Student: The target is a DUF1214 domain-containing protein from Pseudomonadota.

Its sequence: MTDDPATQYLMALADNNGNLLEAGKLYKLDVPAQMPVKQFWALTVYDRATNAFIYSDSNRTTLSSYDLDSMKKNADGSVTLYVGPKAPEGLASNWIPTEGRRPLPAMRLYGPTEALNNKTFKLPDFQLA

The starting minibinder: QNYWYYFDDDPKTKKRMIKFLKENGISTSGKDSERLFVPIAEYLEEKGMSLEEIVKILAEILN

In silico complex, binder last:
């Protein structure tokens, strides 16, 4: 459900090297401690081939700022999220499974601040982990 | 360096995506904005466009 007014959507096709996101690869995303949202952020990963959720044993399709207390945090307060077929060791809390499917990640920013609207904030790209 | 494609839930953005898909003979099925993005990207990849070209076209449609 994505009908909230004042929601900004970011969609990723490629990693930081300009390569299209691939099935079977493990990607990481560094989410800064200070995201440009008044409300919350949420990363959802869809199956690019079907435009639908990816069903998995955990059924985790989304990680959000509401999950931060359950995540492993970096020393500076940022979090690294993982998207791929298997969680890195000890990092299942920070991982969205792809089940070998080609990922289509969507970052939703609820209540975006001016830094997002004037594009002075830039979310880092996905990287191969 | 930045490969995130920005858009909002503005109905004008949705209309632009639908217009692009219809002009290229691709069914829209009445999907939300996130689901319309994929058919556009797939069409451009199938035409053999480079990632740079795809980003440029998507930016025009989405912004």

Tutor: All structures and binding outcomes here are computed predictions, not measurements.

Student: How would you characterise the effect of Arg35Gln in the binder?

Tutor: Predicted binding is essentially unchanged. Arg35, on the binder's second helix, lies against target Asn51 and hydrogen-bonds to its backbone. Glutamine only grazes that residue, suggesting the bond is dispensable. The starting design remains the incumbent, our best so far.

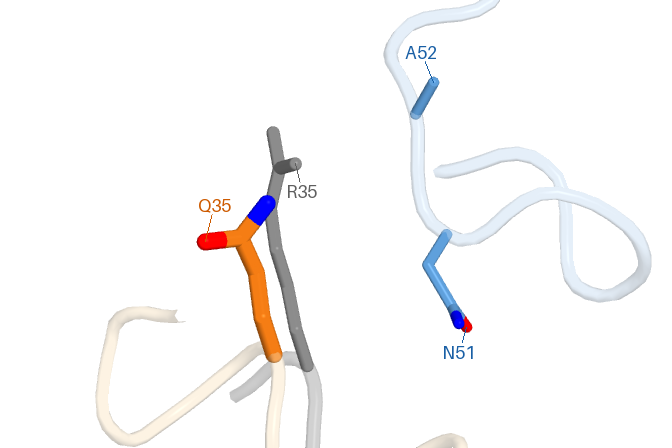
Arg35Gln, with the old side chain gray, the new one orange, and target Asn51 and Ala52 blue. Each close-up shows one of several predicted models, with close polar atoms joined by dashes; the description keeps to bonds found in a majority of the models.

Student: If I introduce Asp32Ser, does binding go down?

Tutor: No, it is predicted to hold steady. Neither side chain at this loop position keeps a lasting contact with the target. The incumbent stays.

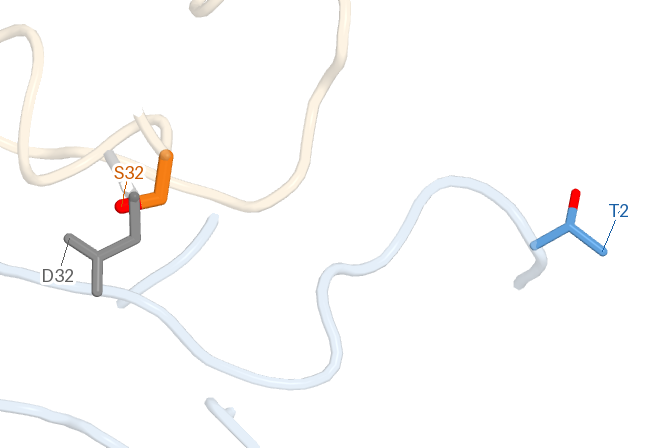
Asp32Ser, shown with target Thr2.

Student: Is Asn2Gln/Glu42Ala a favourable change?

Tutor: It is neutral in the predictions and is not kept. Binder Asn2 hydrogen-bonds to the backbone of target Leu123, while binder Glu42 only brushes target Arg48 and Ala49. The mutant cannot be placed reliably, so contacts cannot explain the tie.

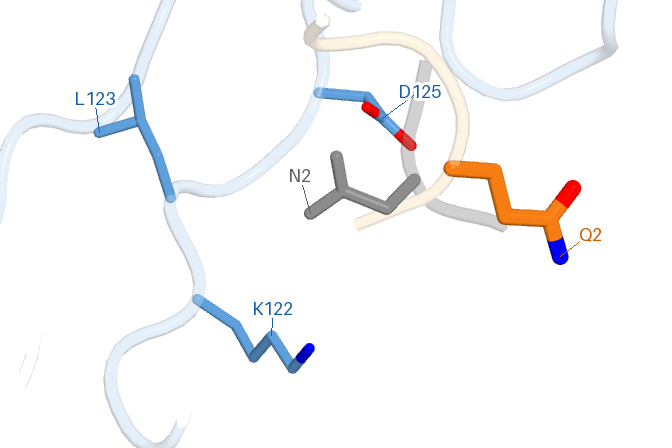
Asn2Gln, with target Lys122, Leu123 and Asp125.

Student: Is Tyr5Phe/Tyr6Ile/Arg35His a stronger binder than the incumbent?

Tutor: No, it is modelled as equivalent, so the incumbent stands. On the binder's strand, Phe5 preserves backbone pairing with target Met11 and contact with Leu13, and Ile6 still meets target Leu10 and Leu116. His35 touches target Asn51 without the hydrogen bond. Neither tyrosine hydroxyl appears essential.

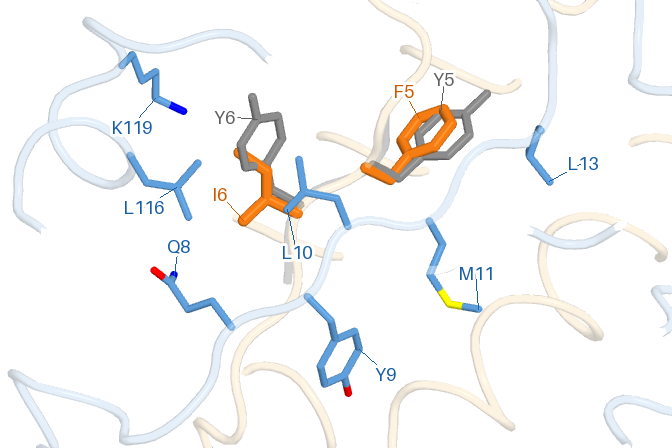
Tyr5Phe and Tyr6Ile, with target Leu10, Met11, Leu13 and Leu116.

Student: What is the outcome of Gln1Leu/Tyr5Arg/Tyr6Ser/Glu45Ser?

Tutor: Predicted binding is impaired, and the mutant is dropped. Its placement is uncertain, but it removes the rings resting on target Leu10, Leu13 and Leu116, along with the glutamate that forms a salt bridge to target Arg48. Either loss could matter.

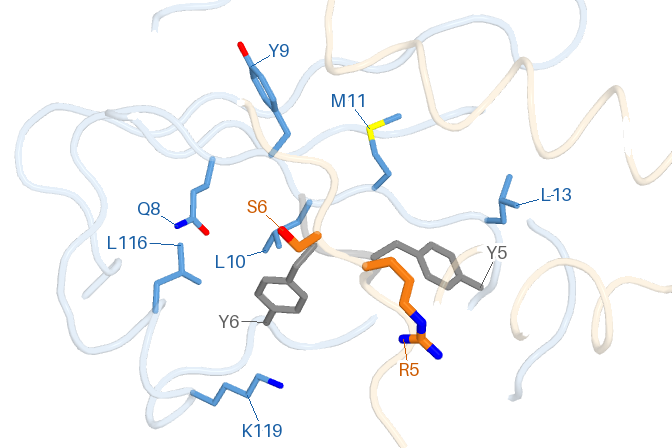
Tyr5Arg and Tyr6Ser, with target Leu10, Met11, Leu13 and Leu116.

Student: Does binding go down with Trp4Arg/Asp32Glu/Ala41Ser?

Tutor: Yes, it is predicted to drop, so the incumbent stays. Binder Trp4 nestles among target Leu10, Met11, Ala12, Leu29, Met107, Leu123 and Phe126, and binder Ala41 meets target Leu13. Charged arginine probably suits that greasy pocket poorly, though there is no dependable pose and its effect is not isolated.

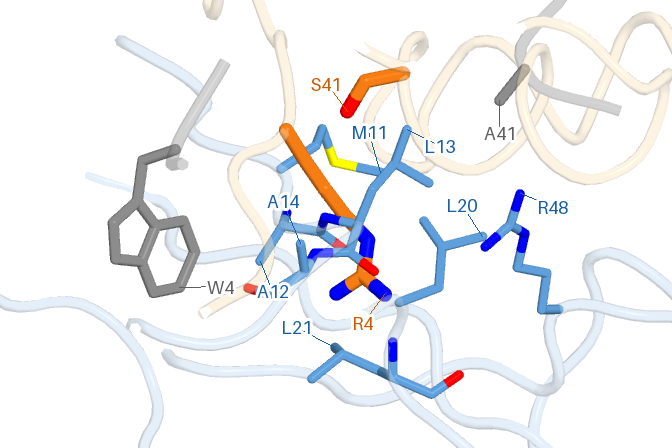
Trp4Arg and Ala41Ser laid onto the incumbent's pose, with target Met11, Ala12, Leu13 and Leu20.

Student: Could you say whether Tyr5Phe alone is favourable?

Tutor: It is computed to be neutral and is not adopted. Both residues pair with the backbone of target Met11 and touch Leu13. Elsewhere, binder Leu51 reaches target Leu20, while some contacts lapse, including binder Glu34's hydrogen bond to target Tyr46.

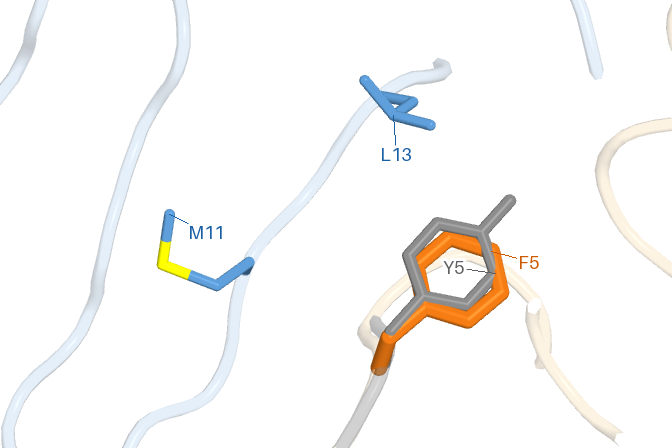
Tyr5Phe, with target Met11 and Leu13.

Student: Does Tyr5Ile/Phe7Leu bind more strongly than the incumbent?

Tutor: No, about equally in the prediction, so nothing carries forward. Ile5 and Leu7 retain the backbone pairing with target Met11 and Tyr9, and the same nonpolar partners. Aromatic rings seem optional here, perhaps because strand pairing relies on the main chain.

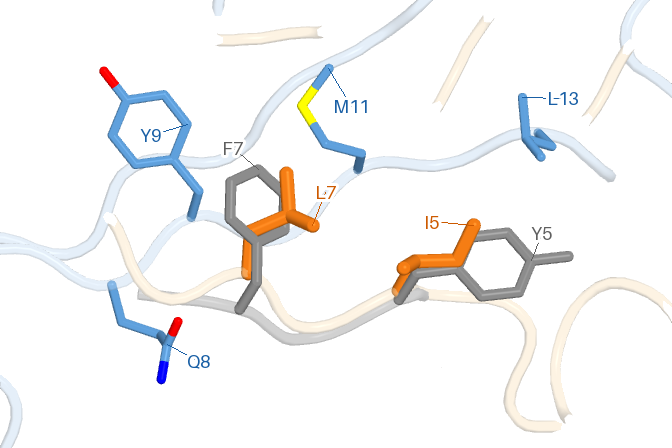
Tyr5Ile and Phe7Leu, with target Gln8, Tyr9, Met11 and Leu13.

Student: Characterise the outcome of Val38Ile/Glu42Asn/Leu51Tyr.

Tutor: Predicted binding improves, making this the incumbent. On the second helix, the larger Ile38 trades target Arg48 for Tyr46 while keeping Asn51 and Leu104. Asn42 hydrogen-bonds to target Arg48 and Asn51, where glutamate hardly engaged. On the third helix, Tyr51 keeps target Ala14 and exchanges Gly18 for Leu13 and Leu20, while binder Tyr5 and Ala41 lose touch with Leu13. Fuller packing and the new bonds may both contribute.

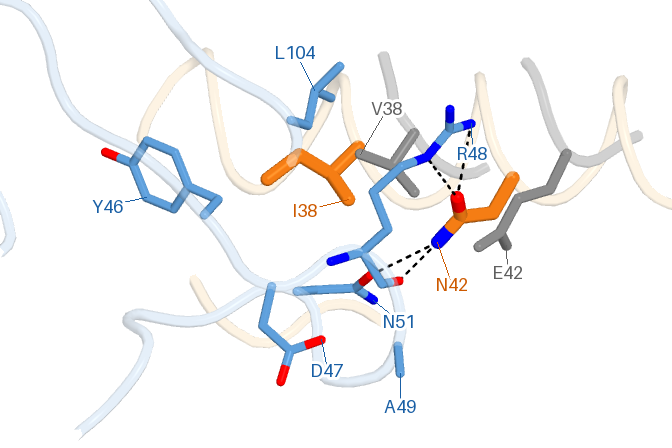
Val38Ile and Glu42Asn, with target Tyr46, Arg48, Asn51 and Leu104.

Student: So if I add Tyr6Gln/Arg35Ile, does binding fall?

Tutor: No, it is expected to rise, and both replacements are kept. Gln6 still lies against target Leu10 and Leu116, and its amide adds hydrogen bonds to target Gln8 and Asn117. Ile35 rests on target Tyr46, which arginine only skimmed. Binder Gln1 also gains backbone pairing with target Leu123, so the gain has several possible sources.

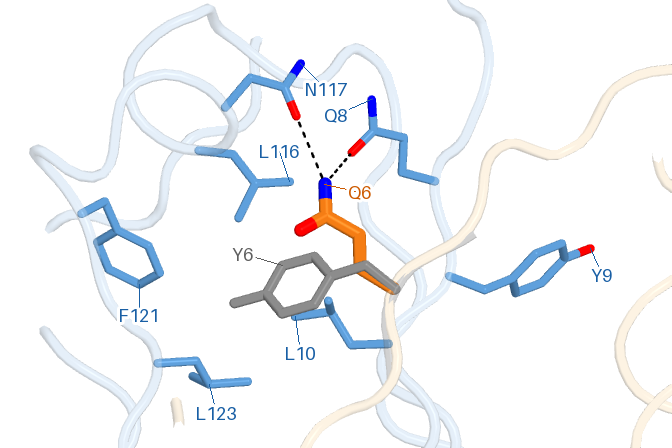
Tyr6Gln, with target Gln8, Leu10, Leu116 and Asn117.

Student: Would Glu34Arg/Glu45Lys/Tyr51His be favourable?

Tutor: No, it is predicted to be strongly unfavourable and is discarded. Binder Glu34 forms a salt bridge with target Arg108, as binder Glu45 does with target Arg48 and Arg102. Reversing those charges probably brings repulsion, and histidine may cover target Leu13 and Ala14 less well than tyrosine. No trustworthy pose is available to confirm either idea.

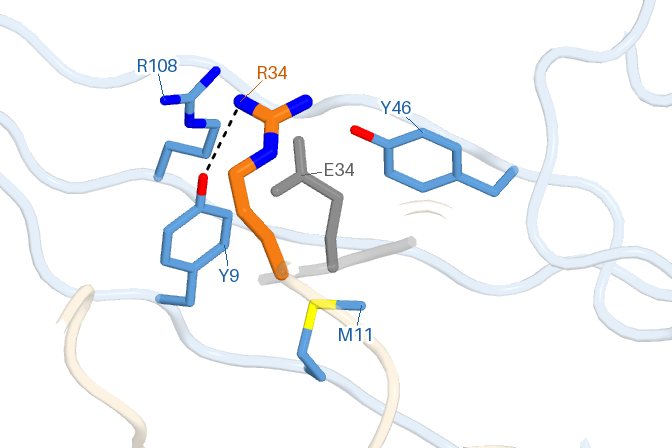
Glu34Arg, with target Tyr9, Met11, Tyr46 and Arg108.

Student: Is the Gln1His/Asn2Lys/Asp9Phe mutant stronger than the incumbent?

Tutor: No, it is modelled as far weaker and is set aside. In the incumbent's loops, Gln1, Asn2 and Asp9 make backbone hydrogen bonds to target Leu123, Asp125 and Thr7, respectively. New side chains could in principle keep those, and the mutant's position is unresolved, so the contacts leave this large loss unexplained.

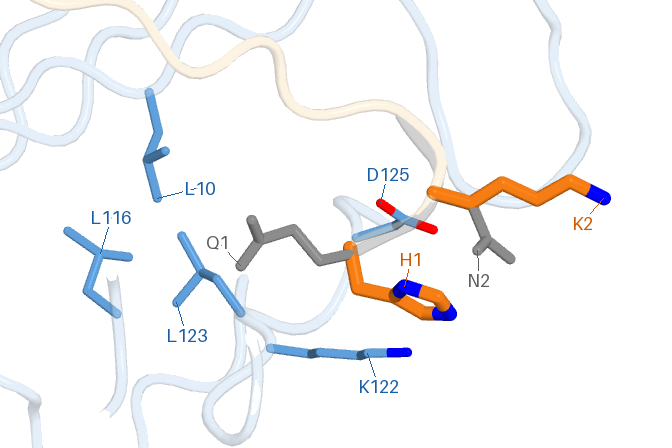
Gln1His and Asn2Lys, with target Leu10, Lys122, Leu123 and Asp125.

Student: How does Glu34Tyr/Glu45Lys fare?

Tutor: Predicted binding is severely impaired, so the incumbent holds. Tyrosine cannot replace Glu34's salt bridge to target Arg108, and may disturb its hydrogen bonds to target Tyr9 and Tyr46. Lys45 would again face arginines, although the pose is uncertain. Both mutants carrying Glu45Lys also lose Glu34, so the blame cannot be divided.

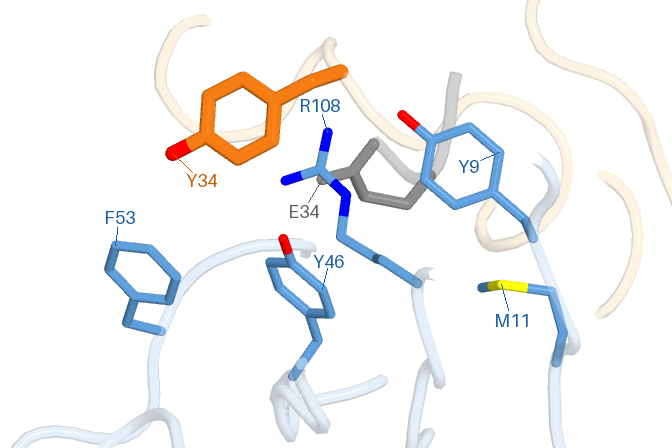
Glu34Tyr laid onto the incumbent's pose, with target Tyr9, Tyr46, Phe53 and Arg108.

Student: If I put Tyr5Phe into this incumbent, does binding drop?

Tutor: No, computed binding goes up, and Phe5 is adopted. Here Tyr5 offers only backbone pairing with target Met11, whereas phenylalanine also presses against Met11 and Leu13. Binder Ala41 regains target Leu13 too, though binder Gln1 loses contacts. In the starting design Tyr5 already reached Leu13, which may be why the same replacement is neutral there.

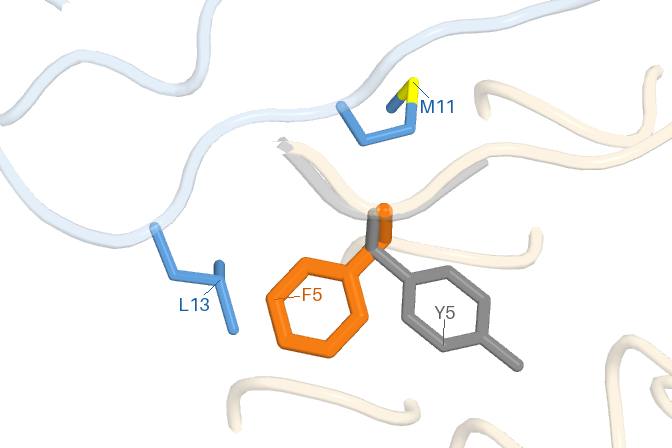
Tyr5Phe, with target Met11 and Leu13.

Student: Is Tyr3His/Ile35Gln favourable for binding?

Tutor: Yes, the prediction is favourable, and it becomes the incumbent. His3 covers less of the target loop from Ala14 to Gly18 than tyrosine, but hydrogen-bonds to the backbone of Asn16 there and keeps target Asp125. Gln35 gives up target Tyr46 and merely grazes Asn51. The new bond may help, but neither replacement is tested alone.

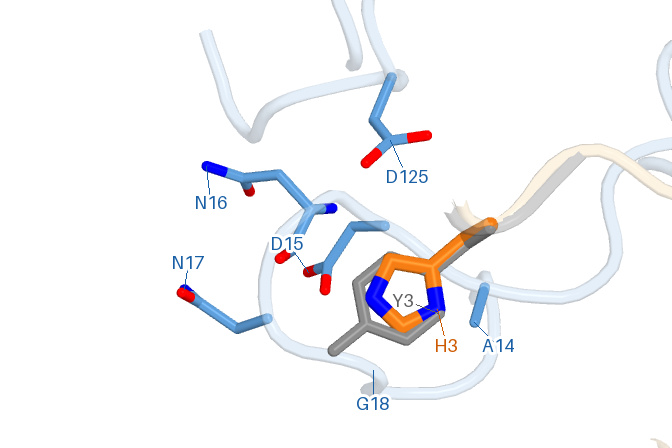
Tyr3His, with target Ala14, Asn16, Gly18 and Asp125.

Student: Is Gln1Ser/Asn2Tyr/Pro39Ala/Ser50Thr a stronger binder than the incumbent?

Tutor: Yes, it is predicted to be stronger, and all four replacements are kept. Ser1 hydrogen-bonds to target Asp125 and the backbone of Asn16, and Tyr2 leans on target Lys122, where their predecessors made only glancing contact. Binder positions 39 and 50 make little or no contact before or after. That points toward the N-terminus, without excluding effects on the binder's fold.

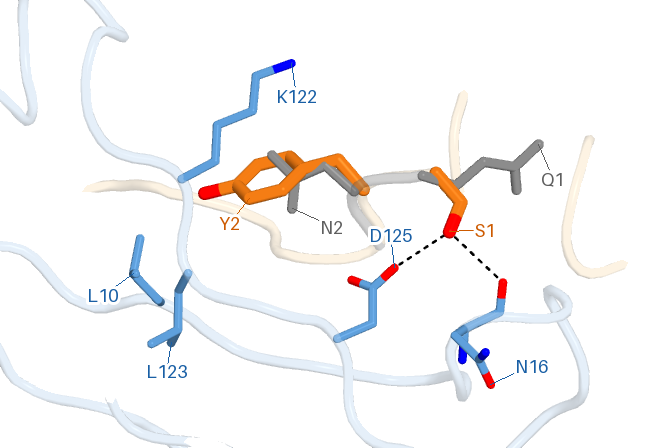
Gln1Ser and Asn2Tyr, with target Asn16, Lys122 and Asp125.

Student: Which design is best overall?

Tutor: That last mutant, which is predicted to bind far better than the start and has a confidently modelled interface. It carries Gln1Ser/Asn2Tyr/Tyr3His/Tyr5Phe/Tyr6Gln/Arg35Gln/Val38Ile/Pro39Ala/Glu42Asn/Ser50Thr/Leu51Tyr.

Its sequence: SYHWFQFDDDPKTKKRMIKFLKENGISTSGKDSEQLFIAIANYLEEKGMTYEEIVKILAEILN

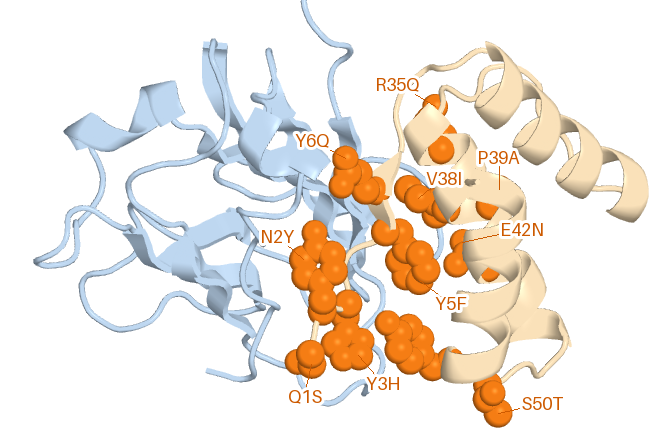
The final complex, with the target pale blue, the binder pale orange and side chains that differ from the start as orange spheres.

Student: What does this target want from a binder?

Tutor: The predictions favour Trp4 in the hydrophobic pocket, followed by a strand paired with target Tyr9 and Met11. That strand suits nonpolar side chains at 5 and 7, with Phe5 the only improvement shown in isolation, and a hydrogen-bonding glutamine at 6. On the second helix, they favour acidic Glu34 and Glu45 facing the target's arginines, hydrophobic Phe37, Ile38 and Ala41 over target Met11, Leu13 and Leu104, and an amide at 42 beside target Arg48. Hydrogen-bonding residues at binder positions 1 and 3 and tyrosines at 2 and 51 belong to improved combinations, while 32 and 35 appear tolerant.

The changes to avoid, all inferred from combined replacements, are positive charge in place of the helix glutamates, a charged residue in the tryptophan's pocket, arginine and serine together at 5 and 6, and the Gln1His/Asn2Lys/Asp9Phe combination.